# Substitutions in a minibinder against a Ruminococcus CinA protein

The target was the CinA C-terminal domain-containing protein from Ruminococcus.

Target sequence: MVSSKFSECNAEKLDKTVNDVVKLLEQKGLTISTAESCTGGLLSELITSVSGASAVFELGICTYSERIKTEFLGVSAGTIRDFGVVSEETALSMVRGLKKCSGADVCVSVTGVAGPSGGTAETPVGTVYIGFDICGRQFVCLPELWKLSDRSRENIRRCAAAFAFETIEKMLMEARTD

Starting binder sequence: MKVTLLDRREFDLGDVFLRLDTFRDEDGDIVYTAFLKFENGNRVRVYSDDEESLLEFVAQLLRNAPVFNKDPDDNQ

The predicted pose of the binder on its target:
Amino acid sequence: MVSSKFSECNAEKLDKTVNDVVKLLEQKGLTISTAESCTGGLLSELITSVSGASAVFELGICTYSERIKTEFLGVSAGTIRDFGVVSEETALSMVRGLKKCSGADVCVSVTGVAGPSGGTAETPVGTVYIGFDICGRQFVCLPELWKLSDRSRENIRRCAAAFAFETIEKMLMEARTD
Amino acid sequence: MKVTLLDRREFDLGDVFLRLDTFRDEDGDIVYTAFLKFENGNRVRVYSDDEESLLEFVAQLLRNAPVFNKDPDDNQ
């Protein structure tokens, strides 16, 4: 159990980033929503752990099945069939559906393989697409989480969250607020 | 998704590879995309219906390259 001190430092770093994002959103009068699959609600949990989150958090939805992604976020069966449920196209469709239904200024979607099972050679454990709509600017990231030294399900989910919130923080610091 | 590629430009910027694509989508609308692949392998794809907006956002992403170029273990 040598990693307890290391784990505490990582948790503190993530908590600080999330706190900074919530405060930035509050300062700018902006709202945030989340659409999660493999992270299972972790992003929503992190946001709501910050005092003042009720002023910025609109909607967190965990669309854990293909049917629910289609029904609630409008991810077409064609997108899932042609590109897979773990794909940049699905992450984009999820975040677009989330933007449409929640109206939040910042929307983030997560779909991926957190493991320990479910990976393939093409989509190994740690393949996590993170979609964003930040004040109308849409993009999808694929951080190389399969290269993590600790590829446990817990760590992949936490690192995906860390990447998402750090990205949001940096983009909000440069976003136009006209 | 059936799209028609209208234009593609590629740039090797050293620590990031940039590809700019223009597509016509299934509805006949023009879509602009930028694909960025960072030295650490992280990938970002950006979508816009306005080329100027896309290029402005690409510039923002390039200014934030350290965020995207970080080793995943460095965020722990």

All structures and binding effects described here were inferred by computation rather than measured.

## Trial 1: G41H

G41H, in the binder's fourth strand, made the modelled interaction weaker, and the starting design remained the parent. Glycine had only grazed target L142 and E144. With histidine, the complex could not be modelled reliably, so its contacts are unknown. The site may lack room for a ring, or may need a backbone shape that glycine adopts more easily.

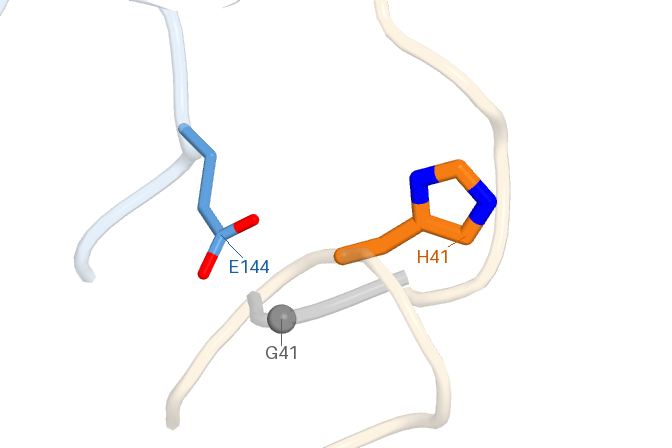
G41H beside target E144, with the old residue in gray, the new one in orange and the target in blue. These views use one predicted model apiece and draw its polar contacts as dashes; the text goes by what most predictions agree on, which may be fewer bonds.

## Trial 2: N75E

The loop substitution N75E left predicted affinity about the same and was not kept. Asparagine had brushed target K13, A162 and E166, while glutamate formed a salt bridge with K13 and rested against target M1. A charge pair so near the binder's end may be too mobile to add much.

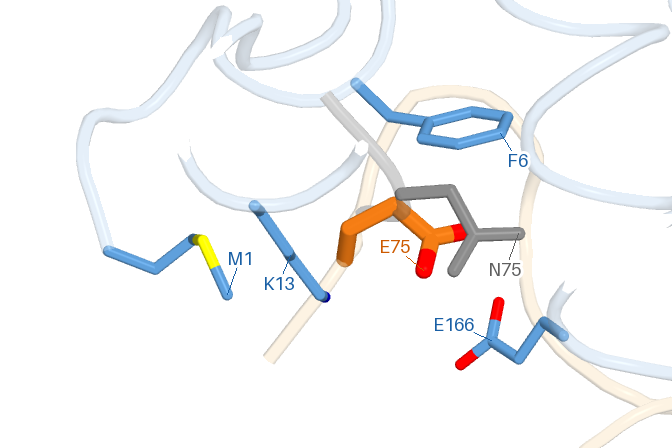
N75E with target M1, F6, K13 and E166.

## Trial 3: K70E

Reversing a loop charge with K70E had an essentially neutral predicted effect, and the parent kept its lysine. A salt bridge to target E166 gave way to two negative charges close together. That would normally be unfavorable, but water and loop movement may have softened both the attraction and the repulsion.

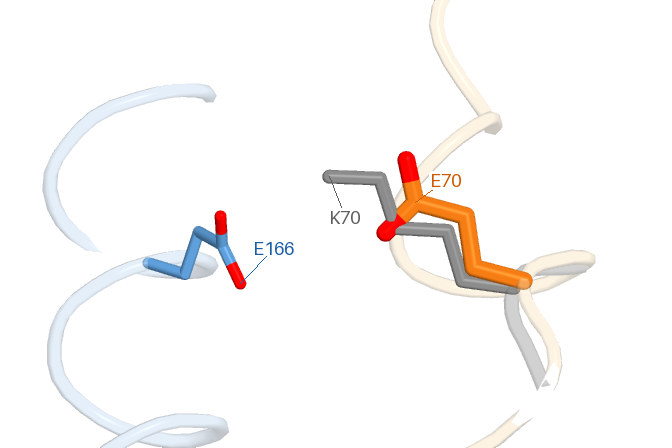
K70E next to target E166.

## Trial 4: F57R

F57R, in the binder's first helix, was expected to reduce affinity sharply and was dropped. Phenylalanine had nestled against target R137, F139 and M171, whereas the arginine variant gave no trustworthy binding arrangement. A positive charge probably suited this patch poorly, since F139 and M171 are nonpolar and R137 is itself positive.

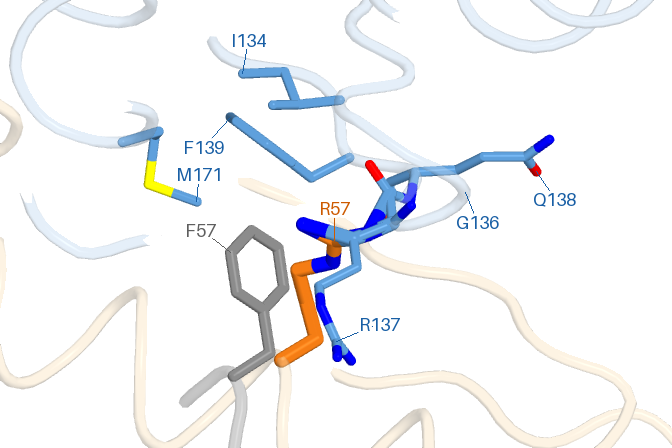
F57R among target residues including R137, Q138, F139 and M171.

## Trial 5: V67H

With V67H, late in the first helix, the modelled interaction became much stronger, and this variant became the parent. Valine had touched target E166 and K170. Histidine kept both, reached target F163 and T167, and formed a hydrogen bond with T167. Its larger ring, with polar nitrogens, plausibly matched a surface that mixes aromatic and polar groups.

Elsewhere, binder N40 gained a backbone hydrogen bond to target K147, while binder F68 lost contact with target C141.

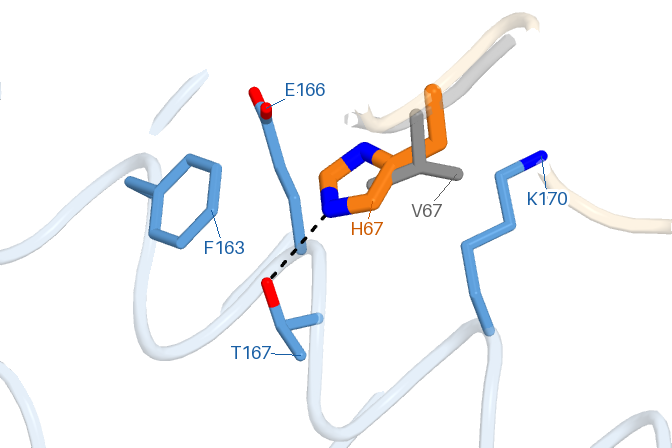
V67H with target F163, E166, T167 and K170.

## Trial 6: V3K

V3K, in a loop near the binder's N-terminus, made no appreciable difference to predicted binding, so the parent stood. Neither valine nor lysine made a lasting contact with the target, which probably explains why adding a charge mattered so little.

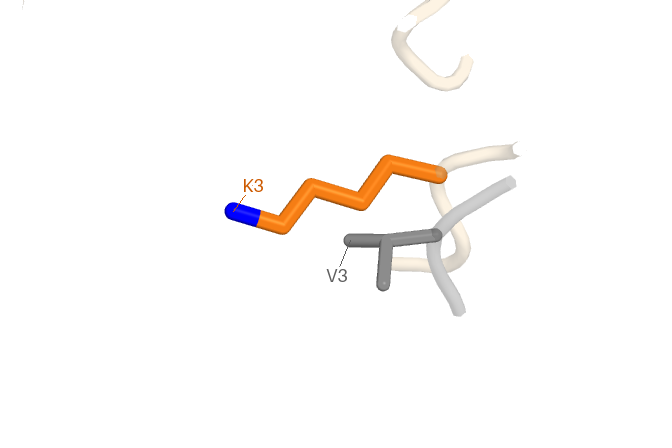
V3K, with no target residue near enough to be drawn.

## Trial 7: S53D

The predicted effect of S53D, in the first helix, was positive, and the substitution was carried forward. Serine had no consistent partner on the target, but aspartate formed a salt bridge with target R137. That arginine already met binder E56, F57 and Q60, so the added carboxylate probably reinforced an existing cluster of contacts.

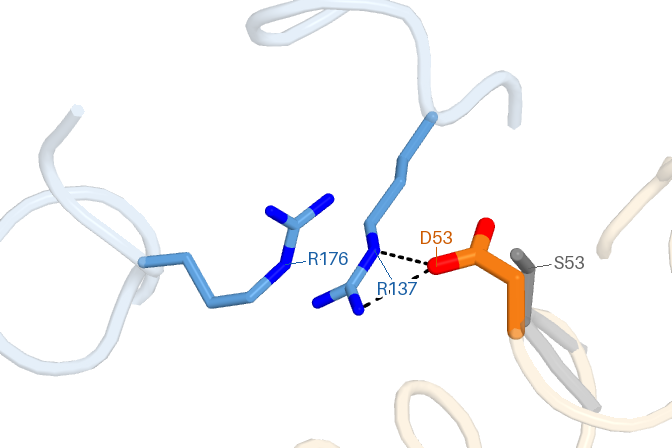
S53D near target R137 and R176.

## Trial 8: D53Y

At the same helix position, D53Y made the modelled interaction much weaker, and aspartate stayed. The salt bridge with target R137 disappeared, and tyrosine found no stable contact in its place. Losing the charge likely contributed, although the contacts do not explain why this drop was larger than the gain from serine to aspartate.

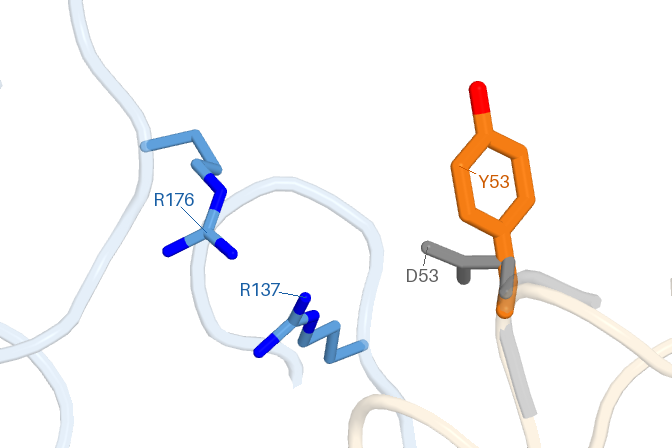
D53Y near target R137 and R176.

## Trial 9: N42K

N42K, in the fourth strand, had a strongly negative predicted effect and was discarded. Asparagine had lain against target P143 and formed a hydrogen bond to the backbone of target E144. Lysine kept the proline contact and reached target F163, but lost that bond. The short amide seems to have supplied a precise fit that a long, flexible, charged side chain could not reproduce.

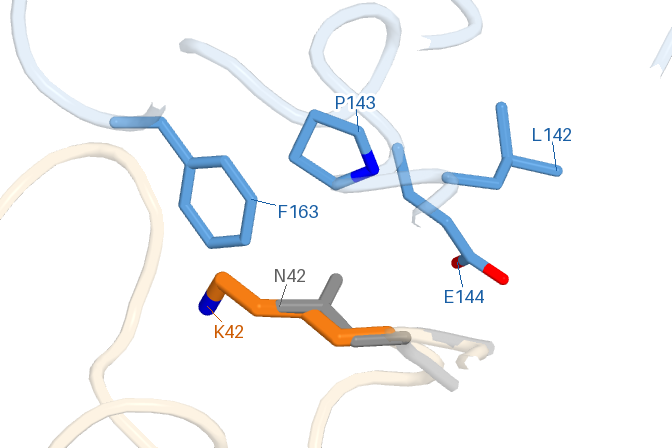
N42K with target L142, P143, E144 and F163.

## Trial 10: V3K, R45F and V46A

Together, V3K in the N-terminal loop and R45F and V46A in the fourth strand were expected to enhance affinity, and all three entered the parent. At binder position 45, phenylalanine gave up arginine's salt bridge with target E88 but still leaned on that residue. It also kept the backbone hydrogen bond to target V140 and added packing there.

At position 46, valine had rested on target F139, while alanine only skimmed it and neighboring Q138. Binder Y47 gained contact with F139, perhaps using the freed space, and binder N64 and F68 lost contact with target M171. Binder K3 had no regular target partner. Since V3K alone had been neutral, the strand substitutions were the likelier source of the gain, but neither was tested separately.

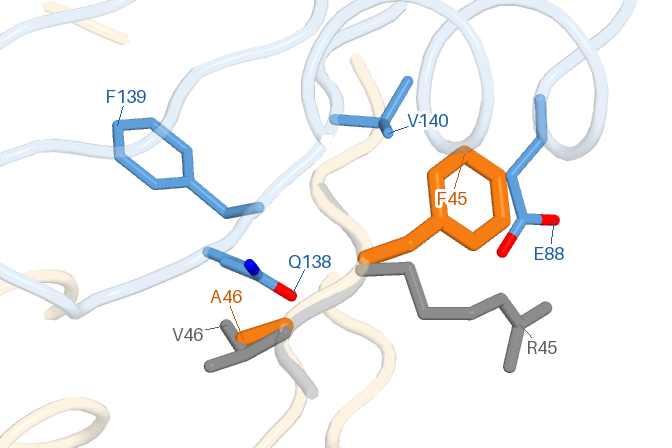
R45F and V46A with target E88, Q138, F139 and V140.

## Trial 11: P72I

Predicted affinity hardly moved with the loop substitution P72I, which was not retained. Proline had sat against target K147 and L148, and isoleucine kept both while adding target L145. The extra nonpolar contact may have been too small to matter, or may have been offset by losing proline's rigidity.

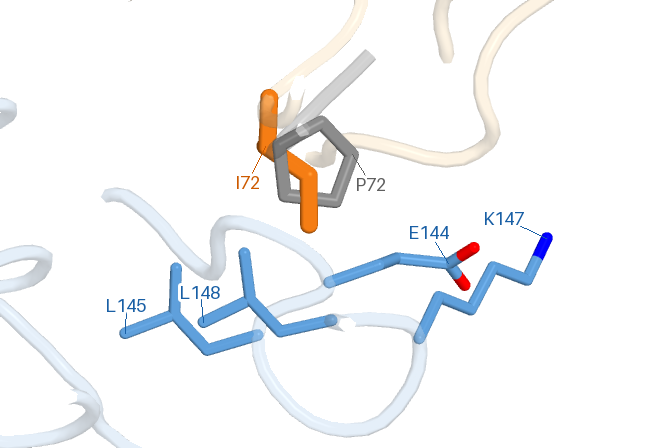
P72I beside target E144, L145, K147 and L148.

## Trial 12: D73Y

D73Y, in the same loop, left the modelled interaction about as strong as before, and the parent was unchanged. Aspartate had touched target L148 and formed hydrogen bonds to the backbone and side chain of target S149. Tyrosine lost those bonds and lay against target N10, L148 and C159, while binder P72 lost contact with L148. The new packing may have roughly balanced the losses.

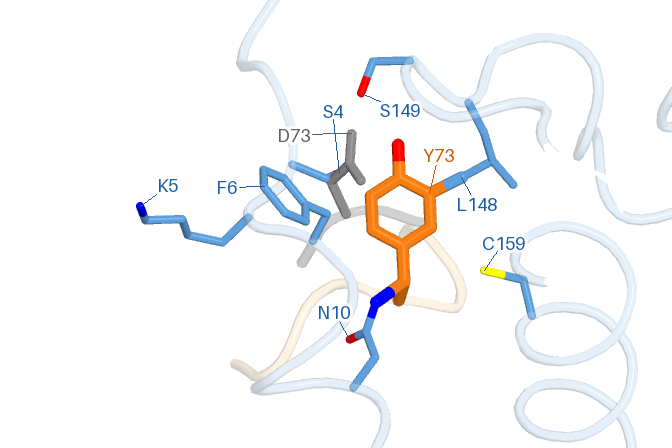
D73Y, with the old binder laid onto the new pose, near target residues including N10, L148, S149 and C159.

## Trial 13: N75E

On the current parent, the loop substitution N75E again had a neutral predicted effect and was left out. Here asparagine already rested against target K13. Glutamate turned that contact into a salt bridge and also touched target N10. Pairing with K13 had thus brought no clear benefit in either background.

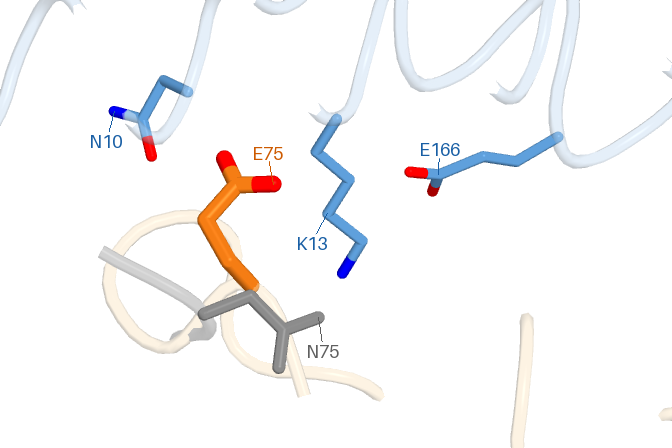
N75E with target N10, K13 and E166.

## Trial 14: F45H, F57V and L61M

Combining F45H in the fourth strand with F57V and L61M in the first helix was expected to reduce affinity, so none was kept. Histidine added a hydrogen bond to target E88 and preserved the backbone bond to target V140, but lost the packing against it. Binder F57 had spanned target R137, Q138, F139 and M171, whereas valine reached only R137. Methionine kept leucine's contact with M171 and added F139.

Binder R43 also lost a salt bridge to target E144, binder Y47 lost target F139, and binder Q76 gained target N10. Removing the ring at position 57 is a plausible cause, consistent with F57R, but this trial did not isolate it.

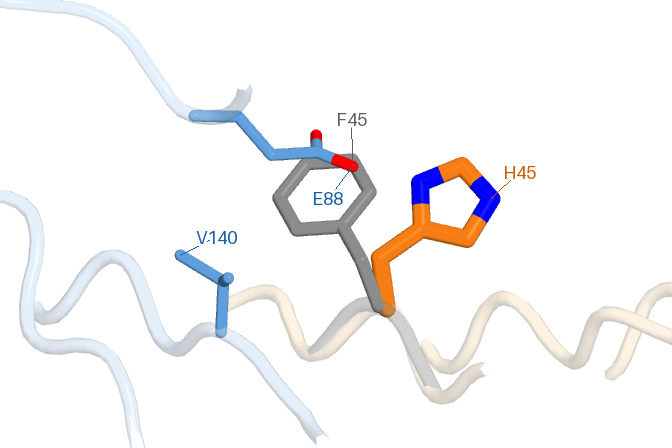
F45H with target E88 and V140.

## Trial 15: F45T, L54H and D73E

F45T in the fourth strand, L54H in the first helix and D73E in the following loop produced little net change in predicted binding and were not adopted. Threonine formed a hydrogen bond with target E88 and held the backbone bond to target V140, though it no longer packed there. Neither residue at binder position 54 consistently met the target, and glutamate reproduced aspartate's contacts with target L148 and S149.

Binder R43 and Y47 again lost their contacts with target E144 and F139, respectively. Their loss was tolerated here, which suggests it did not by itself explain the previous trial's decline.

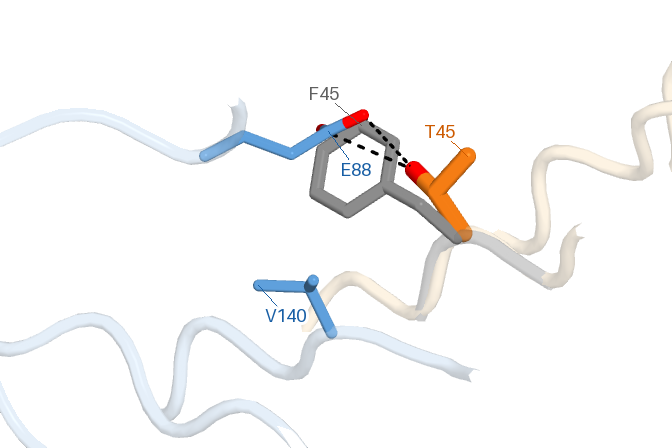
F45T with target E88 and V140.

## Trial 16: D53W, L61V and P72M

With D53W and L61V in the first helix and P72M in the loop, the modelled interaction got weaker, and the parent was retained. Tryptophan lay against target G136 and R137 but could not replace aspartate's salt bridge. Valine scarcely reached target M171, where leucine had made good contact. Methionine traded proline's partners, target K147 and L148, for target L145 and F163.

Binder Y47 gained packing against target E88, and binder F68 regained target M171. The lost charge at position 53 or the shorter side chain at 61 may have outweighed these additions, but the three effects could not be separated.

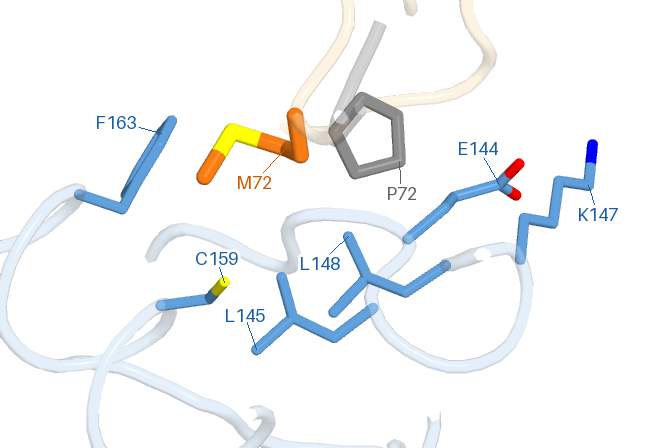
P72M among target residues including L145, K147, L148 and F163.

## The final design: V3K, R45F, V46A, S53D and V67H

The best design overall was the parent established in trial 10, whose modelled interaction was much stronger than that of the starting binder.

Final binder sequence: MKKTLLDRREFDLGDVFLRLDTFRDEDGDIVYTAFLKFENGNRVFAYSDDEEDLLEFVAQLLRNAPHFNKDPDDNQ

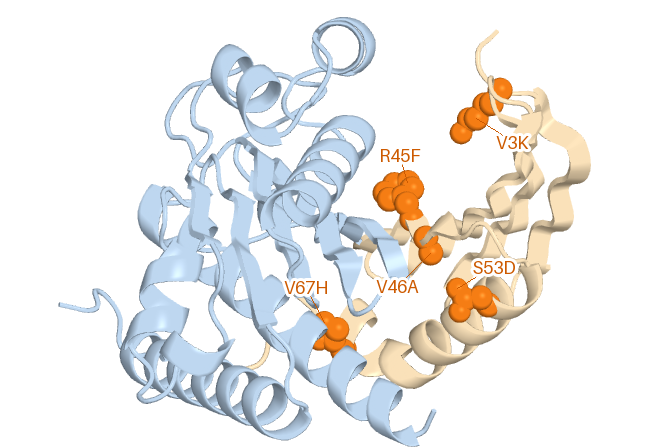
The whole final complex, with the target in pale blue, the binder in pale orange and side chains that differ from the start as orange spheres.

## What this target wants from a binder

The predictions favor a binder that pairs a strand with the target's own, using backbone hydrogen bonds from binder positions 43, 45 and 47 to target L142, V140 and Q138. Along that binder strand, they prefer glycine at 41 and an asparagine at 42 that reaches the backbone of target E144. Position 45 appears more permissive, with phenylalanine favored in a combination that included alanine at 46.

On the binder's helix, they favor a negative charge at 53 facing target R137, an aromatic ring at 57 over target F139 and M171, and histidine at 67 to touch target F163 and bond with target T167. A nonpolar side chain at 61 long enough to reach M171 may also help, though it was only varied in combinations.

Binder positions 3, 70, 72, 73 and 75 tolerated the single substitutions tried, and new contacts in these loops brought no clear predicted gain. The changes to avoid, according to the predictions, are a bulky histidine at 41, lysine in place of the amide at 42, an aromatic in place of the acid at 53, and a positive charge, or possibly a small side chain, at 57.